# Changing a minibinder against ribonuclease H

The target was ribonuclease H from the Rhizobium/Agrobacterium group.

Target sequence: MNDNLHIYVDGSFSSDTQTGGWAFVVYHNEIQIASASGRLHARSNGHTEILALLRALEWIAISKTGEDIVVWSDSHYVVDGCNRLLKIWRNNGWKRVVANPRERKRAIPDLEEWQAVDRTLADLTSTIIRWCKGHSGSTGNEEADKLASVRLLDSGT

Starting minibinder: MSLFEELKKELKKFPKGYTISIEVDIDGSVKISAKPNKNSKKKEISLELPYDPKEFKKLEKLFKKYDKPSKEEQFVLALLILGLKALKEIKKSK

Predicted complex (target, then binder):
């Protein structure tokens, strides 16, 4: 069945300006029907990647479509986080799962964002997160990349 | 005419042939657009929303009270509510 919604997410980060972008594009039967993007001061590339995912999940939750949804990301950080690490982190009290005791005291990177993803996903029973290869000619991934793209700002930071 | 009534009127115009987009820029500006799909002679229609998080909160409350929105209306209202969330993130980061 190809009557699913397919959502492509991507982030972008410029370390020179600490400026990030996030985007998602929504397809139904290979036709783009919606998109969103935003800009902000960001901490890292990973921060923007998880924000793009979170914004897409929030849109799904708010819109209450009832449809089966596949969310595509070319970020191993996002996909591994969603499909494997979230459960481990939640069951471990949101602490790092590493052998070194001193490193276990350090916060999980992007903790607040991951907790928001976990809460939002808990309410989404028909949404799955899949990996897609970036720069492979996928129209959805390329459109999300374009919308998320940031460039150096002329003004100082 | 309130911002919500204006948006409701515009939502009735976009049932087919458009992609609905929201853009939240770093300066706090928000633009919602209806972009024609390919092979259309229609022009893009866009609306810039004022930087006013209180107006977005009003929209969220009205959306919860909006009786039986169409799927398209629900998608657009969800984008508007998402814009409010993104604006809050910009304020926190500055």

Every structure and binding outcome here was computed, and none was measured.

## Step 1: Binder positions 26 and 82

We began with histidine in place of Ile26 and asparagine in place of Leu82. Ile26, in a loop, lay against the target's Arg39, Leu40 and His41; Leu82, in the third helix, against its Phe24 and Arg55.

The variant came out far behind in the prediction, leaving the starting design as the incumbent, our best so far. It could not be placed reliably, perhaps because both changes sacrificed hydrophobic packing.

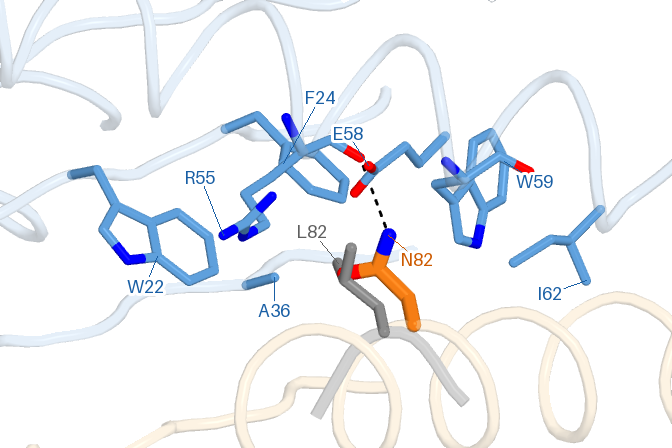
Asparagine (orange) in place of Leu82 (gray), near the target's Phe24 and Arg55 (blue). Only one of the repeated predictions is pictured each time, with dashes for its possible hydrogen bonds; the text counts only contacts that most of the models share.

## Step 2: Binder positions 75 and 85

Next came lysine in place of Phe75 and phenylalanine in place of Lys85, both in that helix. Phe75 touched the target's Ile33, Trp59 and Thr65, and Lys85 formed a salt bridge with its Glu58.

Predicted affinity decreased sharply. No trustworthy complex emerged, and either lost aromatic packing or the lost salt bridge might have been responsible.

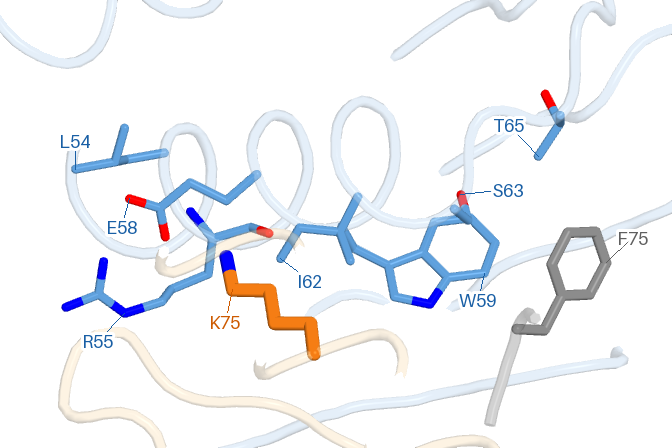
Lysine in place of Phe75, overlaid on the earlier pose near the target's Trp59 and Thr65.

## Step 3: Binder positions 22, 24 and 26

This step put phenylalanine in place of Ile22, isoleucine in place of Val24 and aspartate in place of Ile26. Residues 22 and 24, in the binder's first strand, made backbone hydrogen bonds to the target strand carrying Ser35, Ser37 and Arg39, with Ile26 packed just beyond.

The calculation disfavored the combination. The strand pairing survived, and binder Glu23 and Asp25 gained salt bridges to target Arg151 and Arg39, respectively. Asp26, however, only grazed the target, so reduced packing may have outweighed those gains.

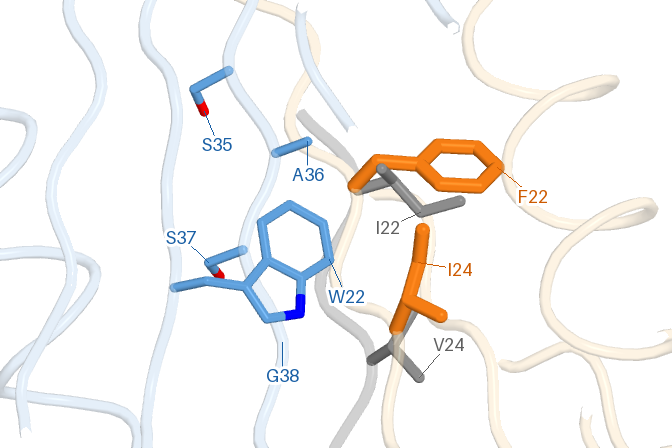
Phenylalanine in place of Ile22 and isoleucine in place of Val24, beside target Ser35 through Gly38.

## Step 4: Binder positions 26 and 82

We then had glutamate in place of Ile26 and tyrosine in place of Leu82, whose original side chains rested on target Arg39 through His41 and on Phe24 and Arg55, respectively.

This design was predicted to bind worse. Glu26 hydrogen-bonded to the target's His41 backbone, while Tyr82 reached its Trp22 and Glu58 and hydrogen-bonded to Arg55. But binder Lys85 lost its salt bridge to Glu58, possibly displaced by the larger ring.

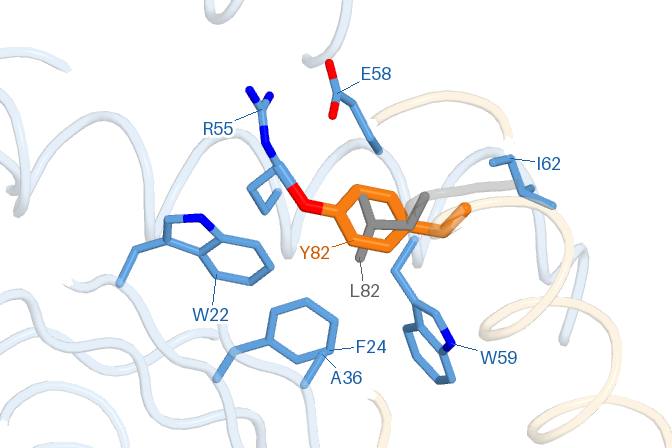
Tyrosine in place of Leu82, near target Trp22, Arg55 and Glu58.

## Step 5: Binder positions 22, 26 and 74

Here the changes were leucine in place of Ile22, lysine in place of Ile26 and lysine in place of Gln74. Ile22 rested on target Ala36 and Ile26 on Arg39 through His41, while helical Gln74 just brushed Ser63 and Lys64.

Predicted affinity increased, and this became the incumbent. Leu22 preserved the strand contacts, and both lysines touched the target only lightly. Binder Glu23 gained a salt bridge to target Arg151, but it had also done so in steps 3 and 4, so the contacts left the improvement unexplained.

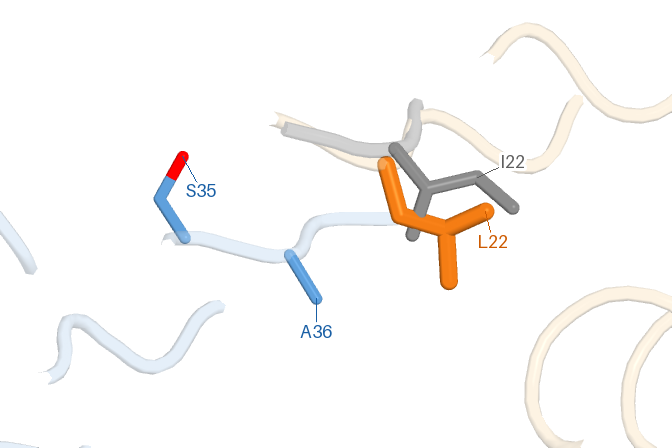
Leucine in place of Ile22, beside target Ser35 and Ala36.

## Step 6: Binder positions 23 and 25

Along the strand, we tried lysine in place of Glu23 and asparagine in place of Asp25. The acids had paired with target Arg151 and Arg39, respectively.

The variant came out behind in the prediction. Lys23 found target Asp154 but sat close to the positive Arg151, and Asn25 made no lasting contact. These arginines probably preferred acidic partners.

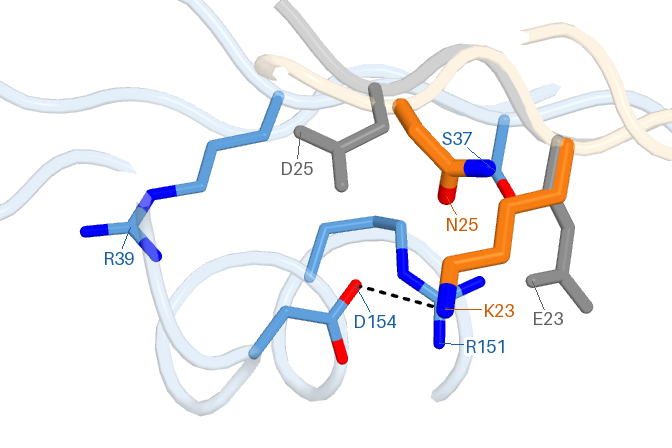
Lysine in place of Glu23 and asparagine in place of Asp25, near target Arg39, Arg151 and Asp154.

## Step 7: Binder positions 18, 22 and 75

This step combined leucine in place of Tyr18, phenylalanine in place of Leu22 and arginine in place of Phe75. Tyr18, in the strand, skimmed target Ile33; Leu22 paired with Ser35 and Ser37; Phe75 lay on Ile33 and Trp59.

The calculation strongly disfavored it. Leu18 still skimmed Ile33, and Arg75 kept the packing while adding a salt bridge to target Glu67. Phe22 reached target Trp22 but lost its backbone hydrogen bonds, suggesting that the ring disturbed the strand pairing here, though it had not in step 3.

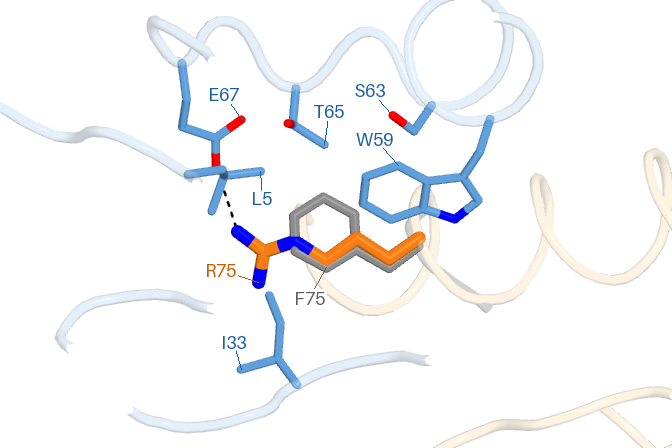
Arginine in place of Phe75, near target Ile33, Trp59 and Glu67.

## Step 8: Binder positions 75 and 90

In the third helix came lysine in place of Phe75 and leucine in place of Ile90. Phe75 contacted target Ile33 and Trp59, and Ile90 contacted Leu40.

This pair came out ahead in the prediction and became the incumbent. Leu90 stayed on Leu40. Lys75 left Ile33 but kept Trp59 and formed a salt bridge with Glu67, plausibly because lysine offers a hydrocarbon stem with a charged tip. The same lysine had appeared in step 2, so its companion changes or the surrounding sequence evidently mattered.

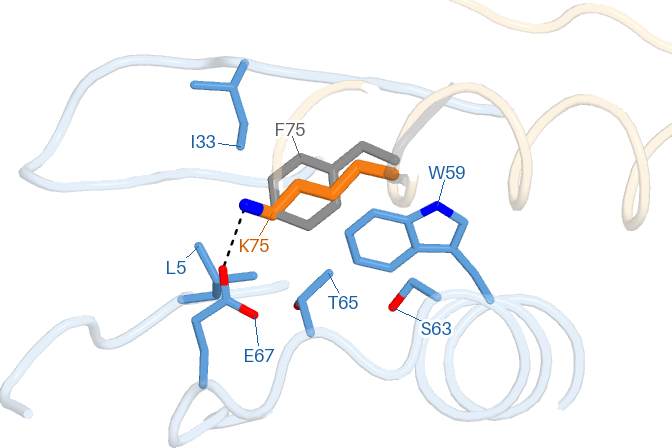
Lysine in place of Phe75, near target Trp59 and Glu67.

## Step 9: Binder positions 23 and 90

We next saw arginine in place of Glu23, the partner of target Arg151, and lysine in place of Leu90, which sat on target Leu40.

Predicted affinity decreased. Arg23 lost the salt bridge and approached the like-charged target Arg39, while Lys90 had no persistent contact. Charge repulsion, echoing step 6, and lost hydrophobic packing were both likely costs.

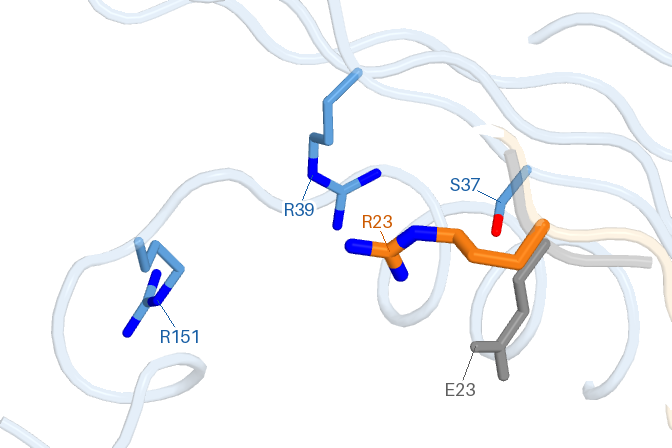
Arginine in place of Glu23, near target Ser37, Arg39 and Arg151.

## Step 10: Binder positions 18, 20 and 86

The changes were valine in place of Tyr18, tryptophan in place of Ile20 and tyrosine in place of Ala86. Tyr18 grazed target Ile33, the Ile20 backbone paired with Ile33 and Ser35, and helical Ala86 touched Arg55.

The result was predicted to bind worse. Val18 remained peripheral, Trp20 kept the pairing, and Tyr86 added hydrogen bonds to target Trp22 and the Arg39 backbone. Binder Val24 lost contact with Trp22, hinting at crowding, but the contacts gave no clear explanation.

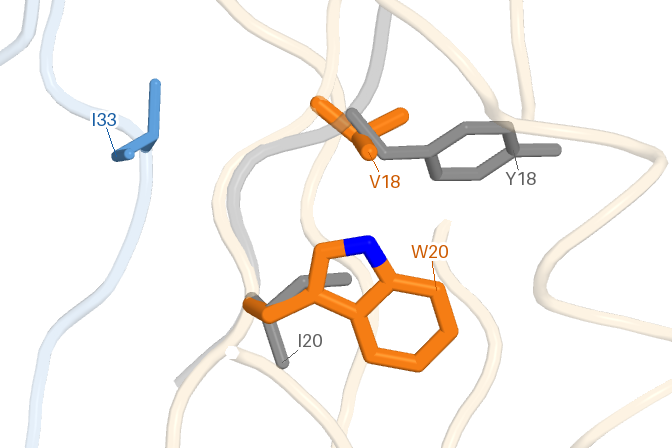
Valine in place of Tyr18 and tryptophan in place of Ile20, near target Ile33.

## Step 11: Binder positions 78 and 85

Now we had arginine in place of Ala78 and arginine in place of Lys85. Helical Ala78 nestled against target Ile62 and Ser63; Lys85 paired with Glu58, close to Arg55.

The prediction put this far behind, with no dependable binding arrangement. Since position 85 kept its charge, the likelier problem was a long side chain where alanine had fitted between the helices, though neither change was tested alone.

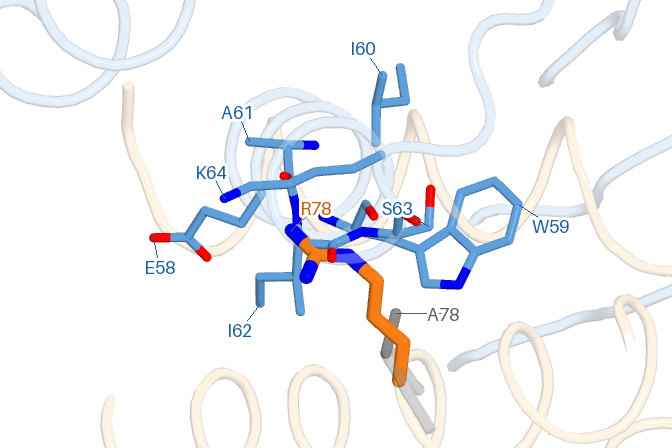
Arginine in place of Ala78, overlaid on the earlier pose near target Ile62 and Ser63.

## Step 12: Binder positions 86 and 89

Further along the helix came lysine in place of Ala86 and aspartate in place of Glu89. Both originals met target Arg55, the alanine by packing and the glutamate through a salt bridge.

Predicted affinity decreased steeply. Lys86 paired with target Glu58 but brought positive charge beside Arg55, and binder Lys85 lost its own bridge to Glu58. Asp89 no longer engaged the target, probably being too short.

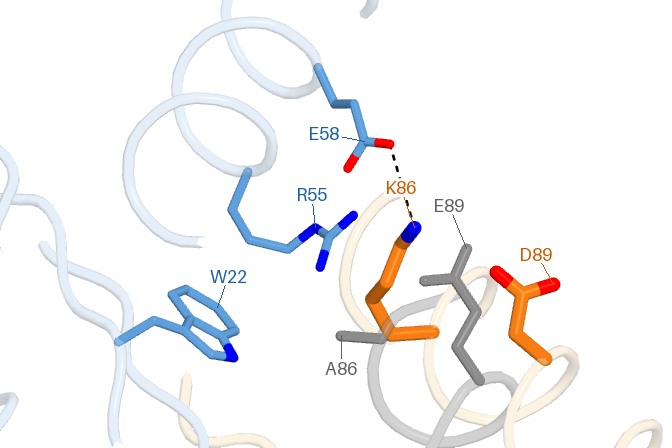
Lysine in place of Ala86 and aspartate in place of Glu89, near target Arg55 and Glu58.

## Step 13: Binder positions 19 and 79

This step put histidine in place of Thr19 and tyrosine in place of Leu79. Thr19, in the strand, touched target Gln32 and Ile33 and hydrogen-bonded to the Gln32 backbone. Helical Leu79 lay against target Phe24 and Trp59.

The variant was heavily disfavored by the calculation, which found no convincing placement. Either ring may have been too bulky for its site.

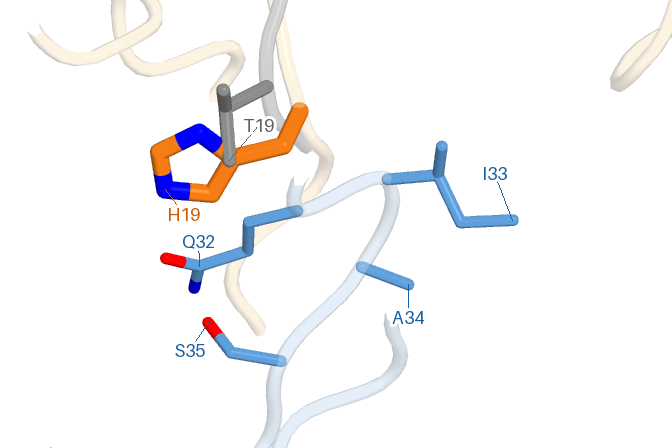
Histidine in place of Thr19, beside target Gln32 through Ser35.

## Step 14: Binder positions 3 and 87

We then tried lysine in place of Leu3, in the first helix, and alanine in place of Leu87, in the third. Neither leucine had consistent contact with the target.

The design was predicted to bind better and became the incumbent. The new residues did not engage the target either, but binder Phe14 and Pro15, in a loop, now rested on target Ile33. Any benefit was presumably indirect, perhaps through how the binder folded.

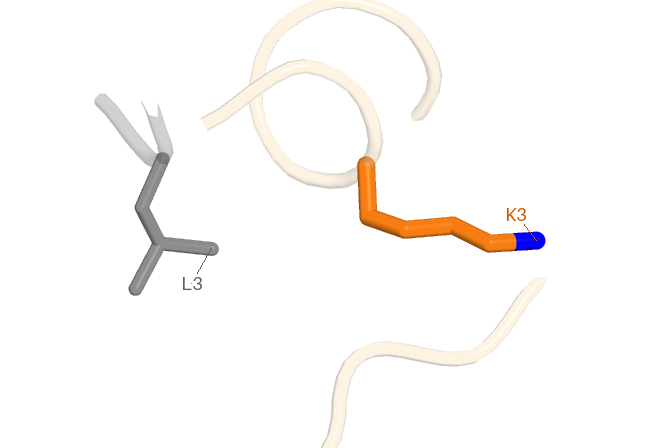
Lysine in place of Leu3 on the superimposed binders, with no target residue close enough to draw.

## Step 15: Binder positions 22 and 79

Here we had phenylalanine in place of Leu22 and arginine in place of Leu79. Leu22 paired with the target strand and touched Ala36, while Leu79 contacted target Phe24 and Trp59.

Predicted binding was much worse, and the pose was uncertain. A charge against that aromatic patch was a plausible cause, as was the bulk of Phe22.

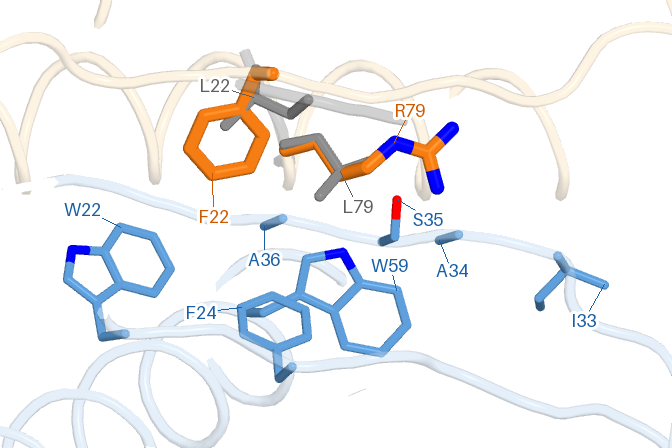
Phenylalanine in place of Leu22 and arginine in place of Leu79, near target Phe24, Ala36 and Trp59.

## What the target wanted

The best design came from step 14 and retained the changes of steps 5 and 8. It came out far ahead of the start in the prediction, with a confidently modelled interface.

Final sequence: MSKFEELKKELKKFPKGYTISLEVDKDGSVKISAKPNKNSKKKEISLELPYDPKEFKKLEKLFKKYDKPSKEEKKVLALLILGLKAAKELKKSK

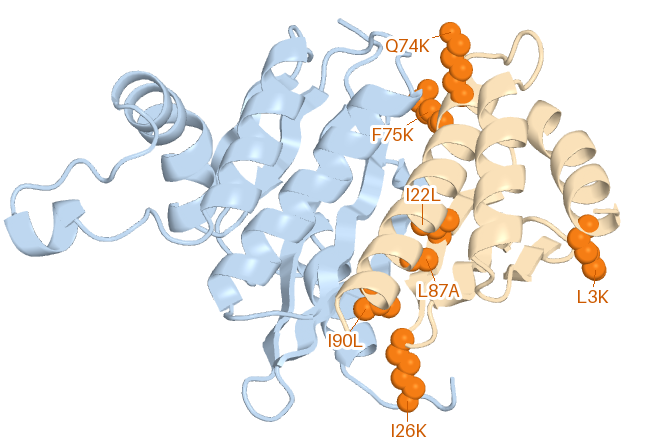
The final complex, with the target pale blue, the binder pale orange and the changed side chains as orange spheres.

The predictions favored a strand and a helix working together. Binder residues 20, 22 and 24 paired their backbones with the target strand from Ile33 to Arg39. The helix supplied aliphatic side chains: Leu79 and Leu82 on target Phe24, Ala78 and Ile81 on Ile62, Ala86 on Arg55, and Leu90 on Leu40.

Around that core, they favored matched charges: binder Glu23 for target Arg151, Glu89 for Arg55, Lys85 for Glu58, Lys71 and Lys75 for Glu67, and Lys26 for Asp154.

They disfavored designs with a positive charge at binder position 23, a shorter acid at 89, phenylalanine at 22, bulkier residues at 78, 79 or 86, or polar groups at 82 or 90. Because every step combined changes, these preferences remained inferences, and added contacts alone never guaranteed better predicted binding.